# Antibody substitutions against a single-stranded DNA-binding protein

The target is single-stranded DNA-binding protein from an Elusimicrobiota bacterium.

Target sequence: MVVQSYDENKVVLSGRLVQDPVLKYTLSKTPVLRFTLAVNTFYKDKKETLYIPVVAYSELALEVSSLIKKGTRIRVEGRLVNRKIKFSNEEEHKLVEVVANKIEVFAK

Starting antibody Fv, numbered sequentially along each chain: VH: QVQLVESGGGVVQPGRSLRLSCAASGFTEKDLSEHWVRQAPGKGLEWVAVIYIPGDAKYYADSVKGRFTISRDNSKNTLYLQMNSLRAEDTAVYYCARYVRKLGKKVTTRWIWGQGTMVTVSS VL: DIQMTQSPSTLSASVGDRVTITCRASQSIGTNLAWYQQKPGKAPKLLIYKGDELQSGVPLRFSGSGSGTEFTLTISSLQPDDFATYYCQQQFSLYTFGQGTKVEIK

Here is the predicted structure of the unmutated complex.
Amino acid sequence: MVVQSYDENKVVLSGRLVQDPVLKYTLSKTPVLRFTLAVNTFYKDKKETLYIPVVAYSELALEVSSLIKKGTRIRVEGRLVNRKIKFSNEEEHKLVEVVANKIEVFAK
Amino acid sequence: QVQLVESGGGVVQPGRSLRLSCAASGFTEKDLSEHWVRQAPGKGLEWVAVIYIPGDAKYYADSVKGRFTISRDNSKNTLYLQMNSLRAEDTAVYYCARYVRKLGKKVTTRWIWGQGTMVTVSS
Amino acid sequence: DIQMTQSPSTLSASVGDRVTITCRASQSIGTNLAWYQQKPGKAPKLLIYKGDELQSGVPLRFSGSGSGTEFTLTISSLQPDDFATYYCQQQFSLYTFGQGTKVEIK
Repeated sequence: MVVQSYDENKVVLSGRLVQDPVLKYTLSKTPVLRFTLAVNTFYKDKKETLYIPVVAYSELALEVSSLIKKGTRIRVEGRLVNRKIKFSNEEEHKLVEVVANKIEVFAK
Repeated sequence: QVQLVESGGGVVQPGRSLRLSCAASGFTEKDLSEHWVRQAPGKGLEWVAVIYIPGDAKYYADSVKGRFTISRDNSKNTLYLQMNSLRAEDTAVYYCARYVRKLGKKVTTRWIWGQGTMVTVSS
Repeated sequence: DIQMTQSPSTLSASVGDRVTITCRASQSIGTNLAWYQQKPGKAPKLLIYKGDELQSGVPLRFSGSGSGTEFTLTISSLQPDDFATYYCQQQFSLYTFGQGTKVEIK
């Protein structure tokens, strides 16, 4: 048995896009696709919805940018990361988002 | 059978201009990005320019920025490279390449390359 | 710009040898790396994309590994058809190529 020197960070989610994704190009000229998934589950017969931001980079962003839109159901594999944002009052917040490594698109 | 065919290469003097074309035929796939790549005789591959189809964004290698312009004509399914102020170091075989997607249950992508066209810049 | 450095520049090998080519990026590119094979007078042929994914139709003796700044192309048992020049290409920020590795018969 080999003891790993790293922690594990892997997430698999499925859900539907809340709104149309936004494709942009960074200052480093990397394609970036951002969207939010709504992930529905049930707990004690009550529906719970997770809203989780997702980002895809580079060729993955290009591959899926025209395939997904508001309401499209997808499966995402990736890792969780922190993202810092500043509000207009200079207050910083940390958001958790998924950096996608794989995206599969389900038929409706 | 998807095929990319470059044309417009030739011998020109330094300071002159040349326009390369890359015509596509047999396409049933969706373009994601279109590229020019060059290779000087006996040298390695050098990426030259890209046009990303979403957003029509164009980017260039520093070695050609300001002198070369990438563009496309959708009606002819043809990619262009306008090369101005040519220099001896621009001498190369110029390849066009496309990154494409075929729609299905799984996303299937591939790179398609042309055969190249030779550009020689000499006095 | 992201610079890509391949090693070795030239490699002499015999049929049946295990061949390893390395590629280093000047900054992290995640897994956004492709490997190409090129023979004289021909356009490059894609072998590996996204660091370790084998392109359809490429023999299983080819494999890719690595992430971040260090990447490796391995040919597990060299065949006569594999004598060629190999290029890495980062695809994270634009599309910079390495300088190439020529694999020659010993």

Every structure and binding outcome here comes from computational prediction rather than measurement.

## Candidate 1: light-chain K50I and S93P

Light-chain K50 (CDR-L2) forms a salt bridge with target E63, and light-chain S93 (CDR-L3) hydrogen-bonds to the target's S28 backbone. Do K50I and S93P render predicted binding less effective?

Prediction: Yes, far less effective, and no reliable pose emerges. Isoleucine lacks the charge and proline the hydroxyl behind those contacts, so either could be responsible.

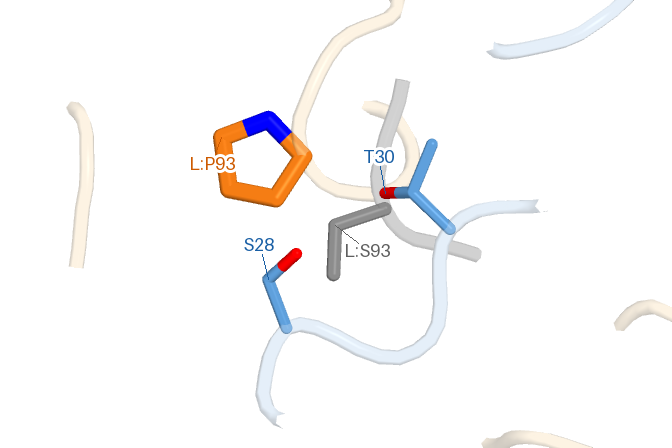
Light-chain S93P near target S28 and T30, with the old side chain gray, the new one orange and target residues blue. Only one of the repeated predictions is pictured each time, with dashes for its possible hydrogen bonds; the text counts only contacts that most of the models share.

## Candidate 2: heavy-chain Y52P

Heavy-chain Y52 (CDR-H2) nestles against target Y25, P31 and L62. Is Y52P likely to reinforce the interaction?

Prediction: No, it is likely to undermine it severely. The antibody cannot be placed with confidence. Proline probably leaves this hydrophobic patch uncovered and may distort the loop.

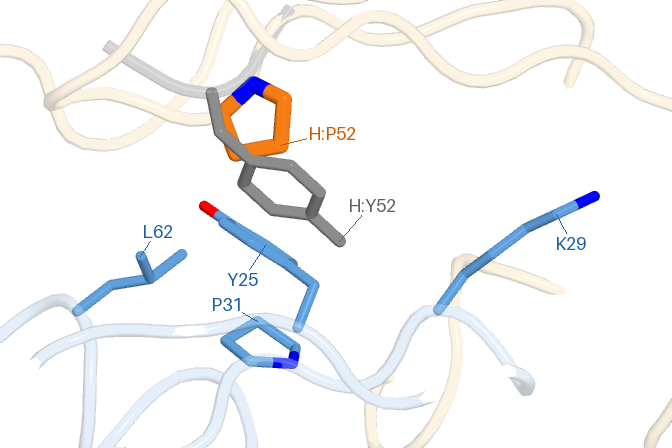
Heavy-chain Y52P with target Y25, K29, P31 and L62.

## Candidate 3: heavy-chain Y59F and K105D

Heavy-chain Y59 (CDR-H2) rests against target Y25 and K29, while heavy-chain K105 (CDR-H3) grazes target V105. How does predicted affinity change with Y59F and K105D?

Prediction: It holds about steady, so the parent sequence stays. Phenylalanine keeps both contacts, suggesting that the hydroxyl is dispensable. Aspartate makes no lasting contact.

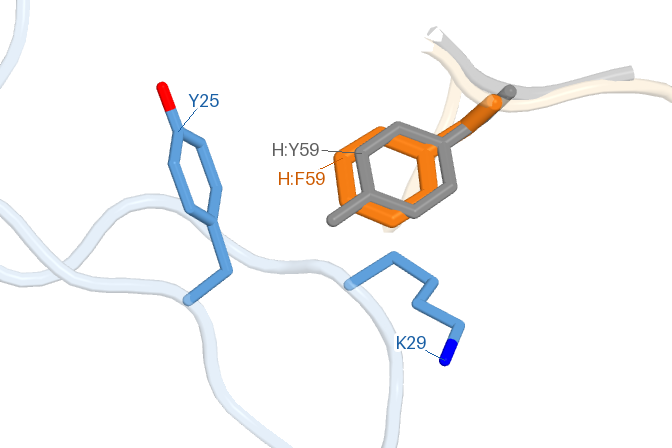
Heavy-chain Y59F with target Y25 and K29.

## Candidate 4: heavy-chain L32D and light-chain L94P

Heavy-chain L32 (CDR-H1) lies against the target helix at L62 and E63, and light-chain L94 (CDR-L3) against target K29. Do L32D and L94P make predicted binding less effective?

Prediction: Yes, much less effective, with no dependable pose. Aspartate may repel target E63, or proline may strain its loop; the effects cannot be separated.

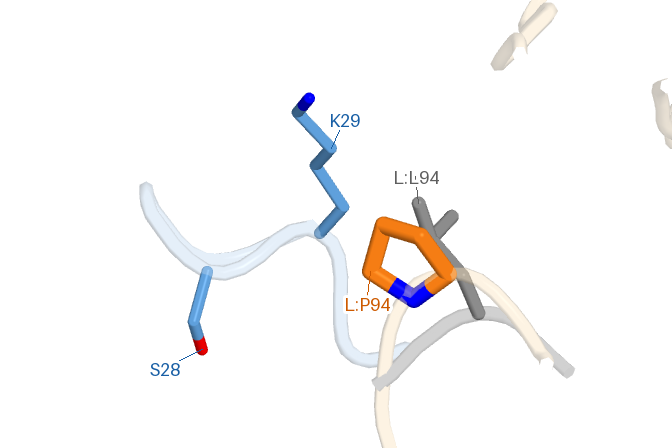
Light-chain L94P, overlaid on the parent's pose, with target S28 and K29.

## Candidate 5: heavy-chain A57V

Heavy-chain A57 (CDR-H2) touches target Y25. Is the interaction likely to be reinforced by A57V?

Prediction: Yes, likely reinforced, and A57V joins the parent sequence. Valine meets the same tyrosine, and its extra methyl groups probably cover more of the ring.

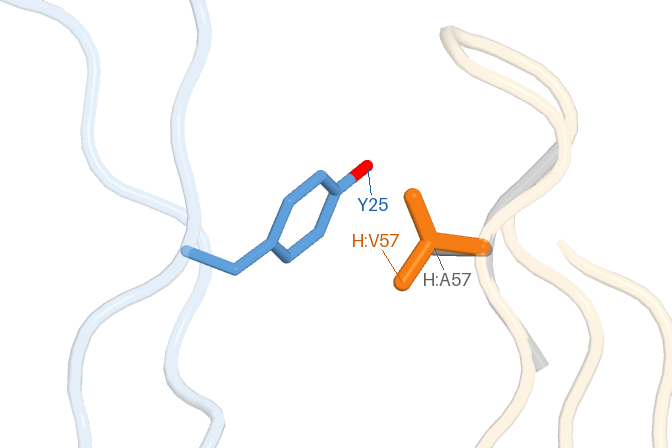
Heavy-chain A57V beside target Y25.

## Candidate 6: heavy-chain V57L

Heavy-chain V57 now sits against target Y25. What does V57L do to predicted affinity?

Prediction: Predicted affinity falls, so valine stays. Leucine still reaches target Y25. Elsewhere, heavy-chain L103 meets target L67, but heavy-chain Y99 loses its hydrogen bond to target E63. The longer side chain may shift the antibody, making valine the best fit of the three tried.

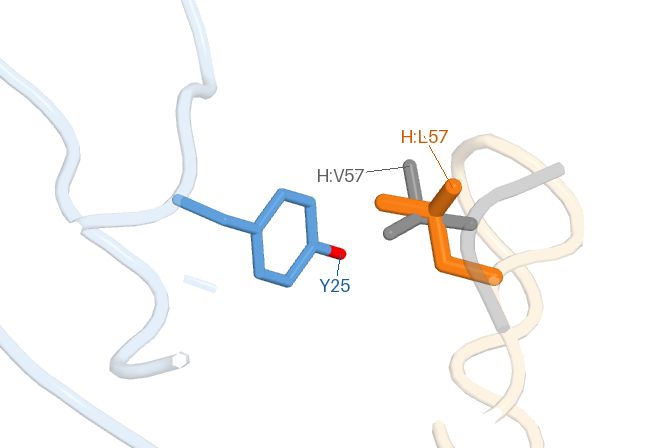
Heavy-chain V57L beside target Y25.

## Candidate 7: heavy-chain Y99W and light-chain K50I

Heavy-chain Y99 (CDR-H3) contacts target E59 and hydrogen-bonds to target E63, the salt-bridge partner of light-chain K50. Do Y99W and K50I render predicted binding less effective?

Prediction: Yes, far less effective, and the pose is uncertain. Both candidates containing K50I fare badly, which casts suspicion on the lost salt bridge, though neither isolates it. Tryptophan may also be too bulky.

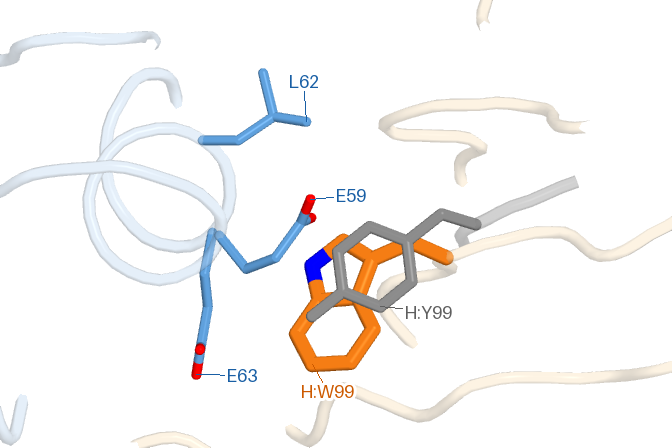
Heavy-chain Y99W with target E59, L62 and E63.

## Candidate 8: heavy-chain W111Y

Heavy-chain W111 (CDR-H3) only brushes target E59. Is W111Y likely to reinforce the interaction?

Prediction: Yes, it is likely reinforced, and W111Y is carried forward. Tyrosine hydrogen-bonds to target E59, and pairing a hydroxyl with that carboxylate plausibly explains the gain. Heavy-chain L103 also reaches target L67, although heavy-chain L32 and Y99 lose interactions with target E63.

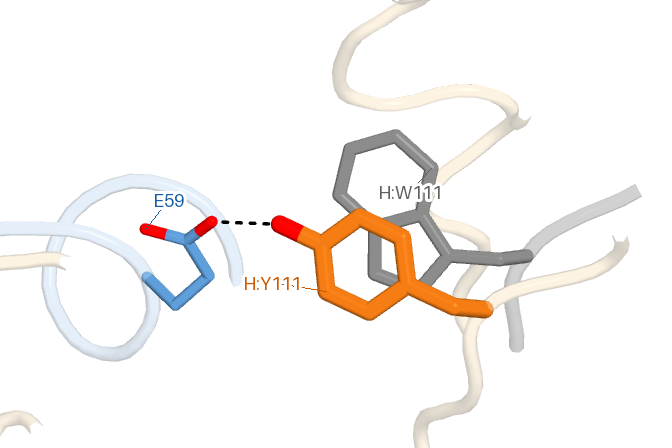
Heavy-chain W111Y beside target E59.

## Candidate 9: light-chain T31I and Y95L

Light-chain T31 (CDR-L1) skims target N101, while light-chain Y95 (CDR-L3) rests on target E59 and hydrogen-bonds to it. How does predicted affinity respond to T31I and Y95L?

Prediction: It falls sharply. Neither new residue keeps a stable target contact, and hydrogen bonds gained elsewhere do not compensate. Losing tyrosine's hold on target E59 is the likelier cause, but is not tested alone.

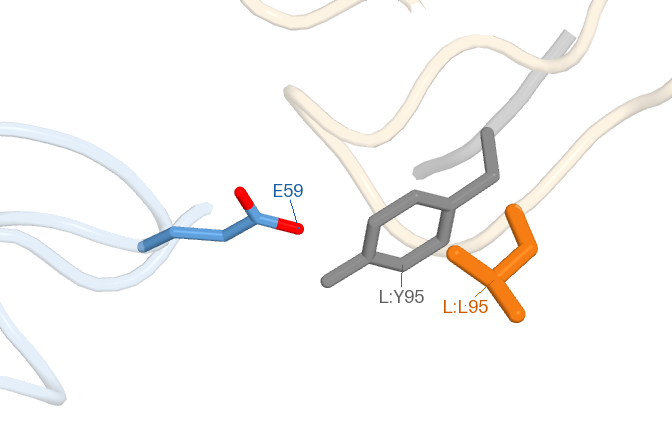
Light-chain Y95L beside target E59.

## Candidate 10: light-chain S93N

Light-chain S93 hydrogen-bonds to the target's S28 backbone. Does S93N render predicted binding less effective?

Prediction: No; about equally effective, and serine stays. Asparagine keeps that bond and adds one to target T30, perhaps gaining only enough to repay the cost of shedding water.

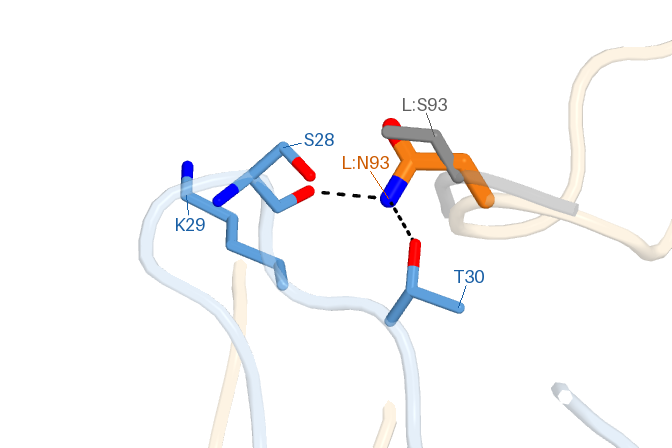
Light-chain S93N with target S28, K29 and T30.

## Candidate 11: heavy-chain S33H and light-chain S93D

Heavy-chain S33 (CDR-H1) scarcely reaches target L62, and light-chain S93 bonds to the target's S28 backbone. Are S33H and S93D likely to reinforce the interaction?

Prediction: No, it is likely much undermined, with no trustworthy pose. Histidine may crowd the helix. Alternatively, aspartate may be at fault because, unlike serine and asparagine, its side chain cannot donate a hydrogen bond.

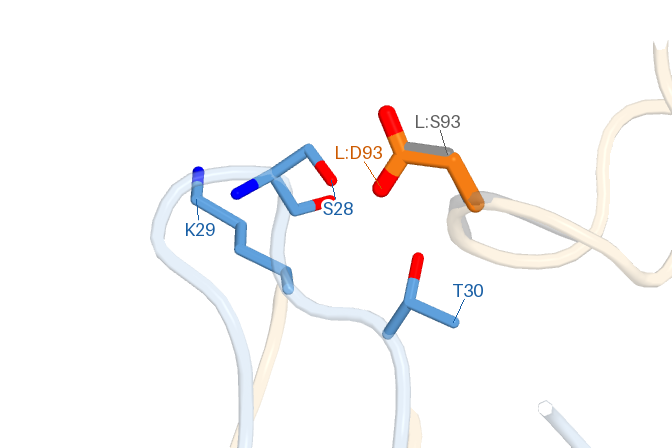
Light-chain S93D, overlaid on the parent's pose, with target S28, K29 and T30.

## Candidate 12: heavy-chain Y99H and light-chain T31Y

Heavy-chain Y99 now just leans on target E59, and light-chain T31 grazes target N101. What change in predicted affinity follows Y99H and T31Y?

Prediction: Predicted affinity rises, and both substitutions enter the parent sequence. Histidine hydrogen-bonds to target E59 and E63, while tyrosine settles against target N101. Among other shifts, heavy-chain T109 gains a hydrogen bond to target E63. A compact polar ring may suit the glutamates better than tyrosine or tryptophan does, but either substitution could supply the gain.

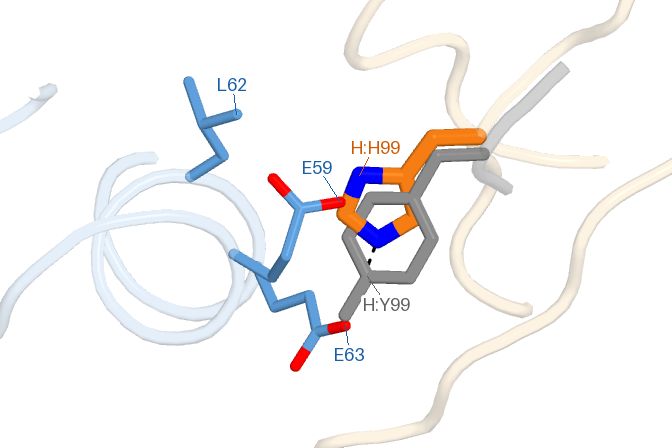
Heavy-chain Y99H with target E59, L62 and E63.

## Candidate 13: heavy-chain K105R

Heavy-chain K105 lightly touches target L67 and V105. Does K105R make predicted binding less effective?

Prediction: No; about as effective, so lysine stays. Arginine additionally brushes target T72, F106 and A107. Together with the candidate containing K105D, this suggests that charge here matters little.

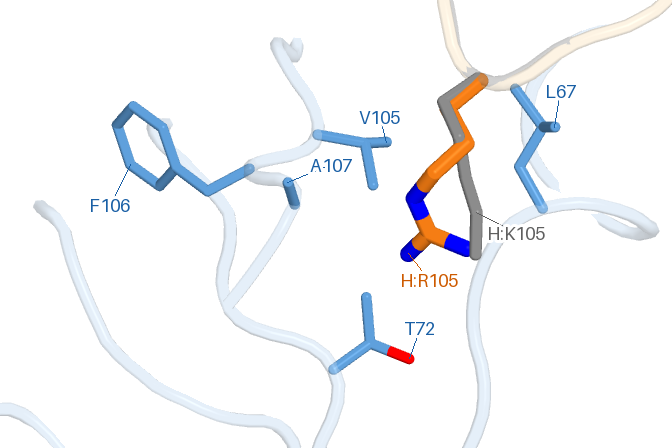
Heavy-chain K105R with target L67, T72, V105, F106 and A107.

## Candidate 14: heavy-chain Y59H and T109H

Heavy-chain Y59 lies against target K29, and heavy-chain T109 (CDR-H3) hydrogen-bonds to target E63. Is the interaction likely to be reinforced by Y59H and T109H?

Prediction: No, likely undermined severely. Both histidines keep those contacts, but heavy-chain H99 loses target E63 and heavy-chain L32 loses target L62. The bulkier H109, now pressed against the glutamate, may displace H99, though Y59H could also contribute.

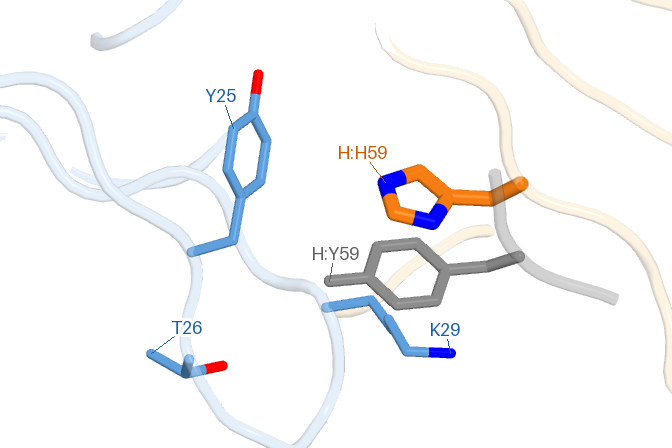
Heavy-chain Y59H with target Y25, T26 and K29.

## Candidate 15: heavy-chain G55D

Heavy-chain G55 (CDR-H2) has no persistent target contact. How does G55D change predicted affinity?

Prediction: It falls steeply. Aspartate hydrogen-bonds to target Y25, but heavy-chain P54 loses its backbone bond to that tyrosine and its contact with target L62. Heavy-chain H99 also loses its bond to target E63. Glycine probably permits a turn that positions its neighbors.

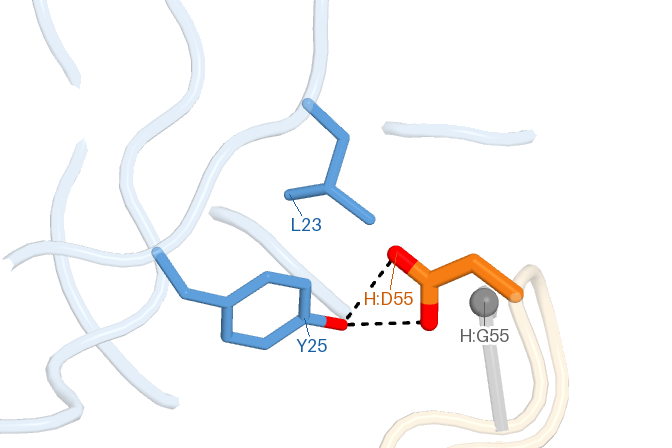
Heavy-chain G55D with target L23 and Y25.

## Candidate 16: heavy-chain G104P

Heavy-chain G104 (CDR-H3) grazes target L67. Does G104P render predicted binding less effective?

Prediction: Yes, less effective, so glycine stays. Proline makes the same faint contact, and light-chain Y49 gains hydrogen bonds to target E59 and E63. The contacts do not explain the decline.

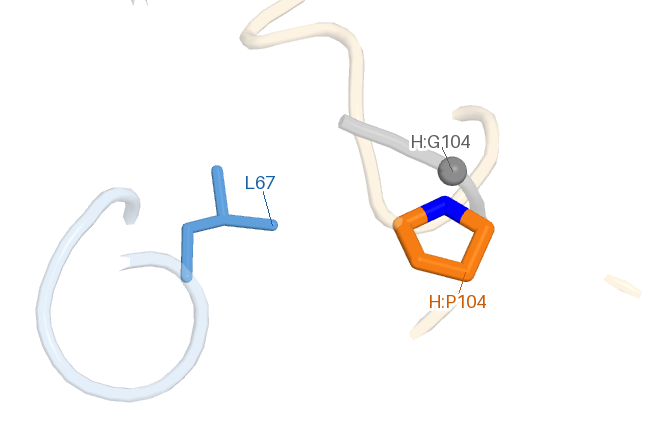
Heavy-chain G104P beside target L67.

## The resulting design

The best design carries heavy-chain A57V, Y99H and W111Y with light-chain T31Y. It is predicted to bind far better than the starting antibody, and its interface is modelled with confidence.

Final sequence: VH: QVQLVESGGGVVQPGRSLRLSCAASGFTEKDLSEHWVRQAPGKGLEWVAVIYIPGDVKYYADSVKGRFTISRDNSKNTLYLQMNSLRAEDTAVYYCARHVRKLGKKVTTRYIWGQGTMVTVSS VL: DIQMTQSPSTLSASVGDRVTITCRASQSIGYNLAWYQQKPGKAPKLLIYKGDELQSGVPLRFSGSGSGTEFTLTISSLQPDDFATYYCQQQFSLYTFGQGTKVEIK

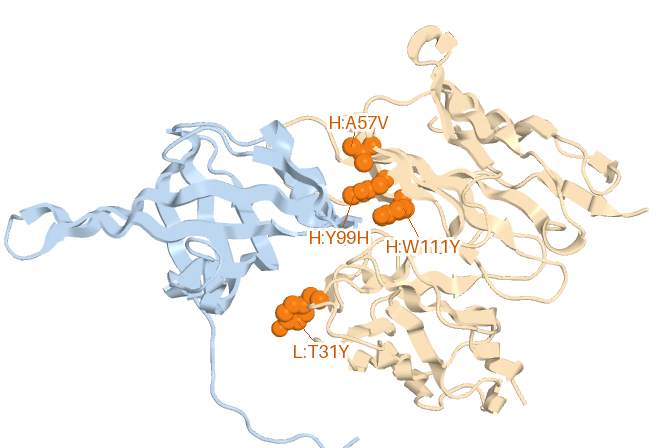
The final complex, with the target pale blue, the antibody pale orange and substituted side chains as orange spheres.

## What this target wants

The predictions favor hydrogen-bond donors around the target's helical glutamates. Target E59 takes tyrosines at heavy-chain 111 and light-chain 95, target E63 takes heavy-chain T109 and positively charged light-chain K50, and heavy-chain H99 spans both. Heavy-chain R101 holds the same helix at target E63, S66 and L67.

They also favor nonpolar cover for target L23, Y25, P31 and L62, supplied by heavy-chain L32, aromatic Y52, P54 and mid-sized V57. Nearby, light-chain F92 and L94 rest on target T30 and K29 respectively, and light-chain 93 suits a small donor, serine or asparagine.

The predictions argue against replacing heavy-chain G55 with aspartate or introducing prolines into the binding loops. Less certainly, since the evidence is from paired substitutions, they disfavor removing donors or adding bulk or negative charge beside the glutamates. A new hydrogen bond alone does not ensure better predicted binding, especially if established contacts give way.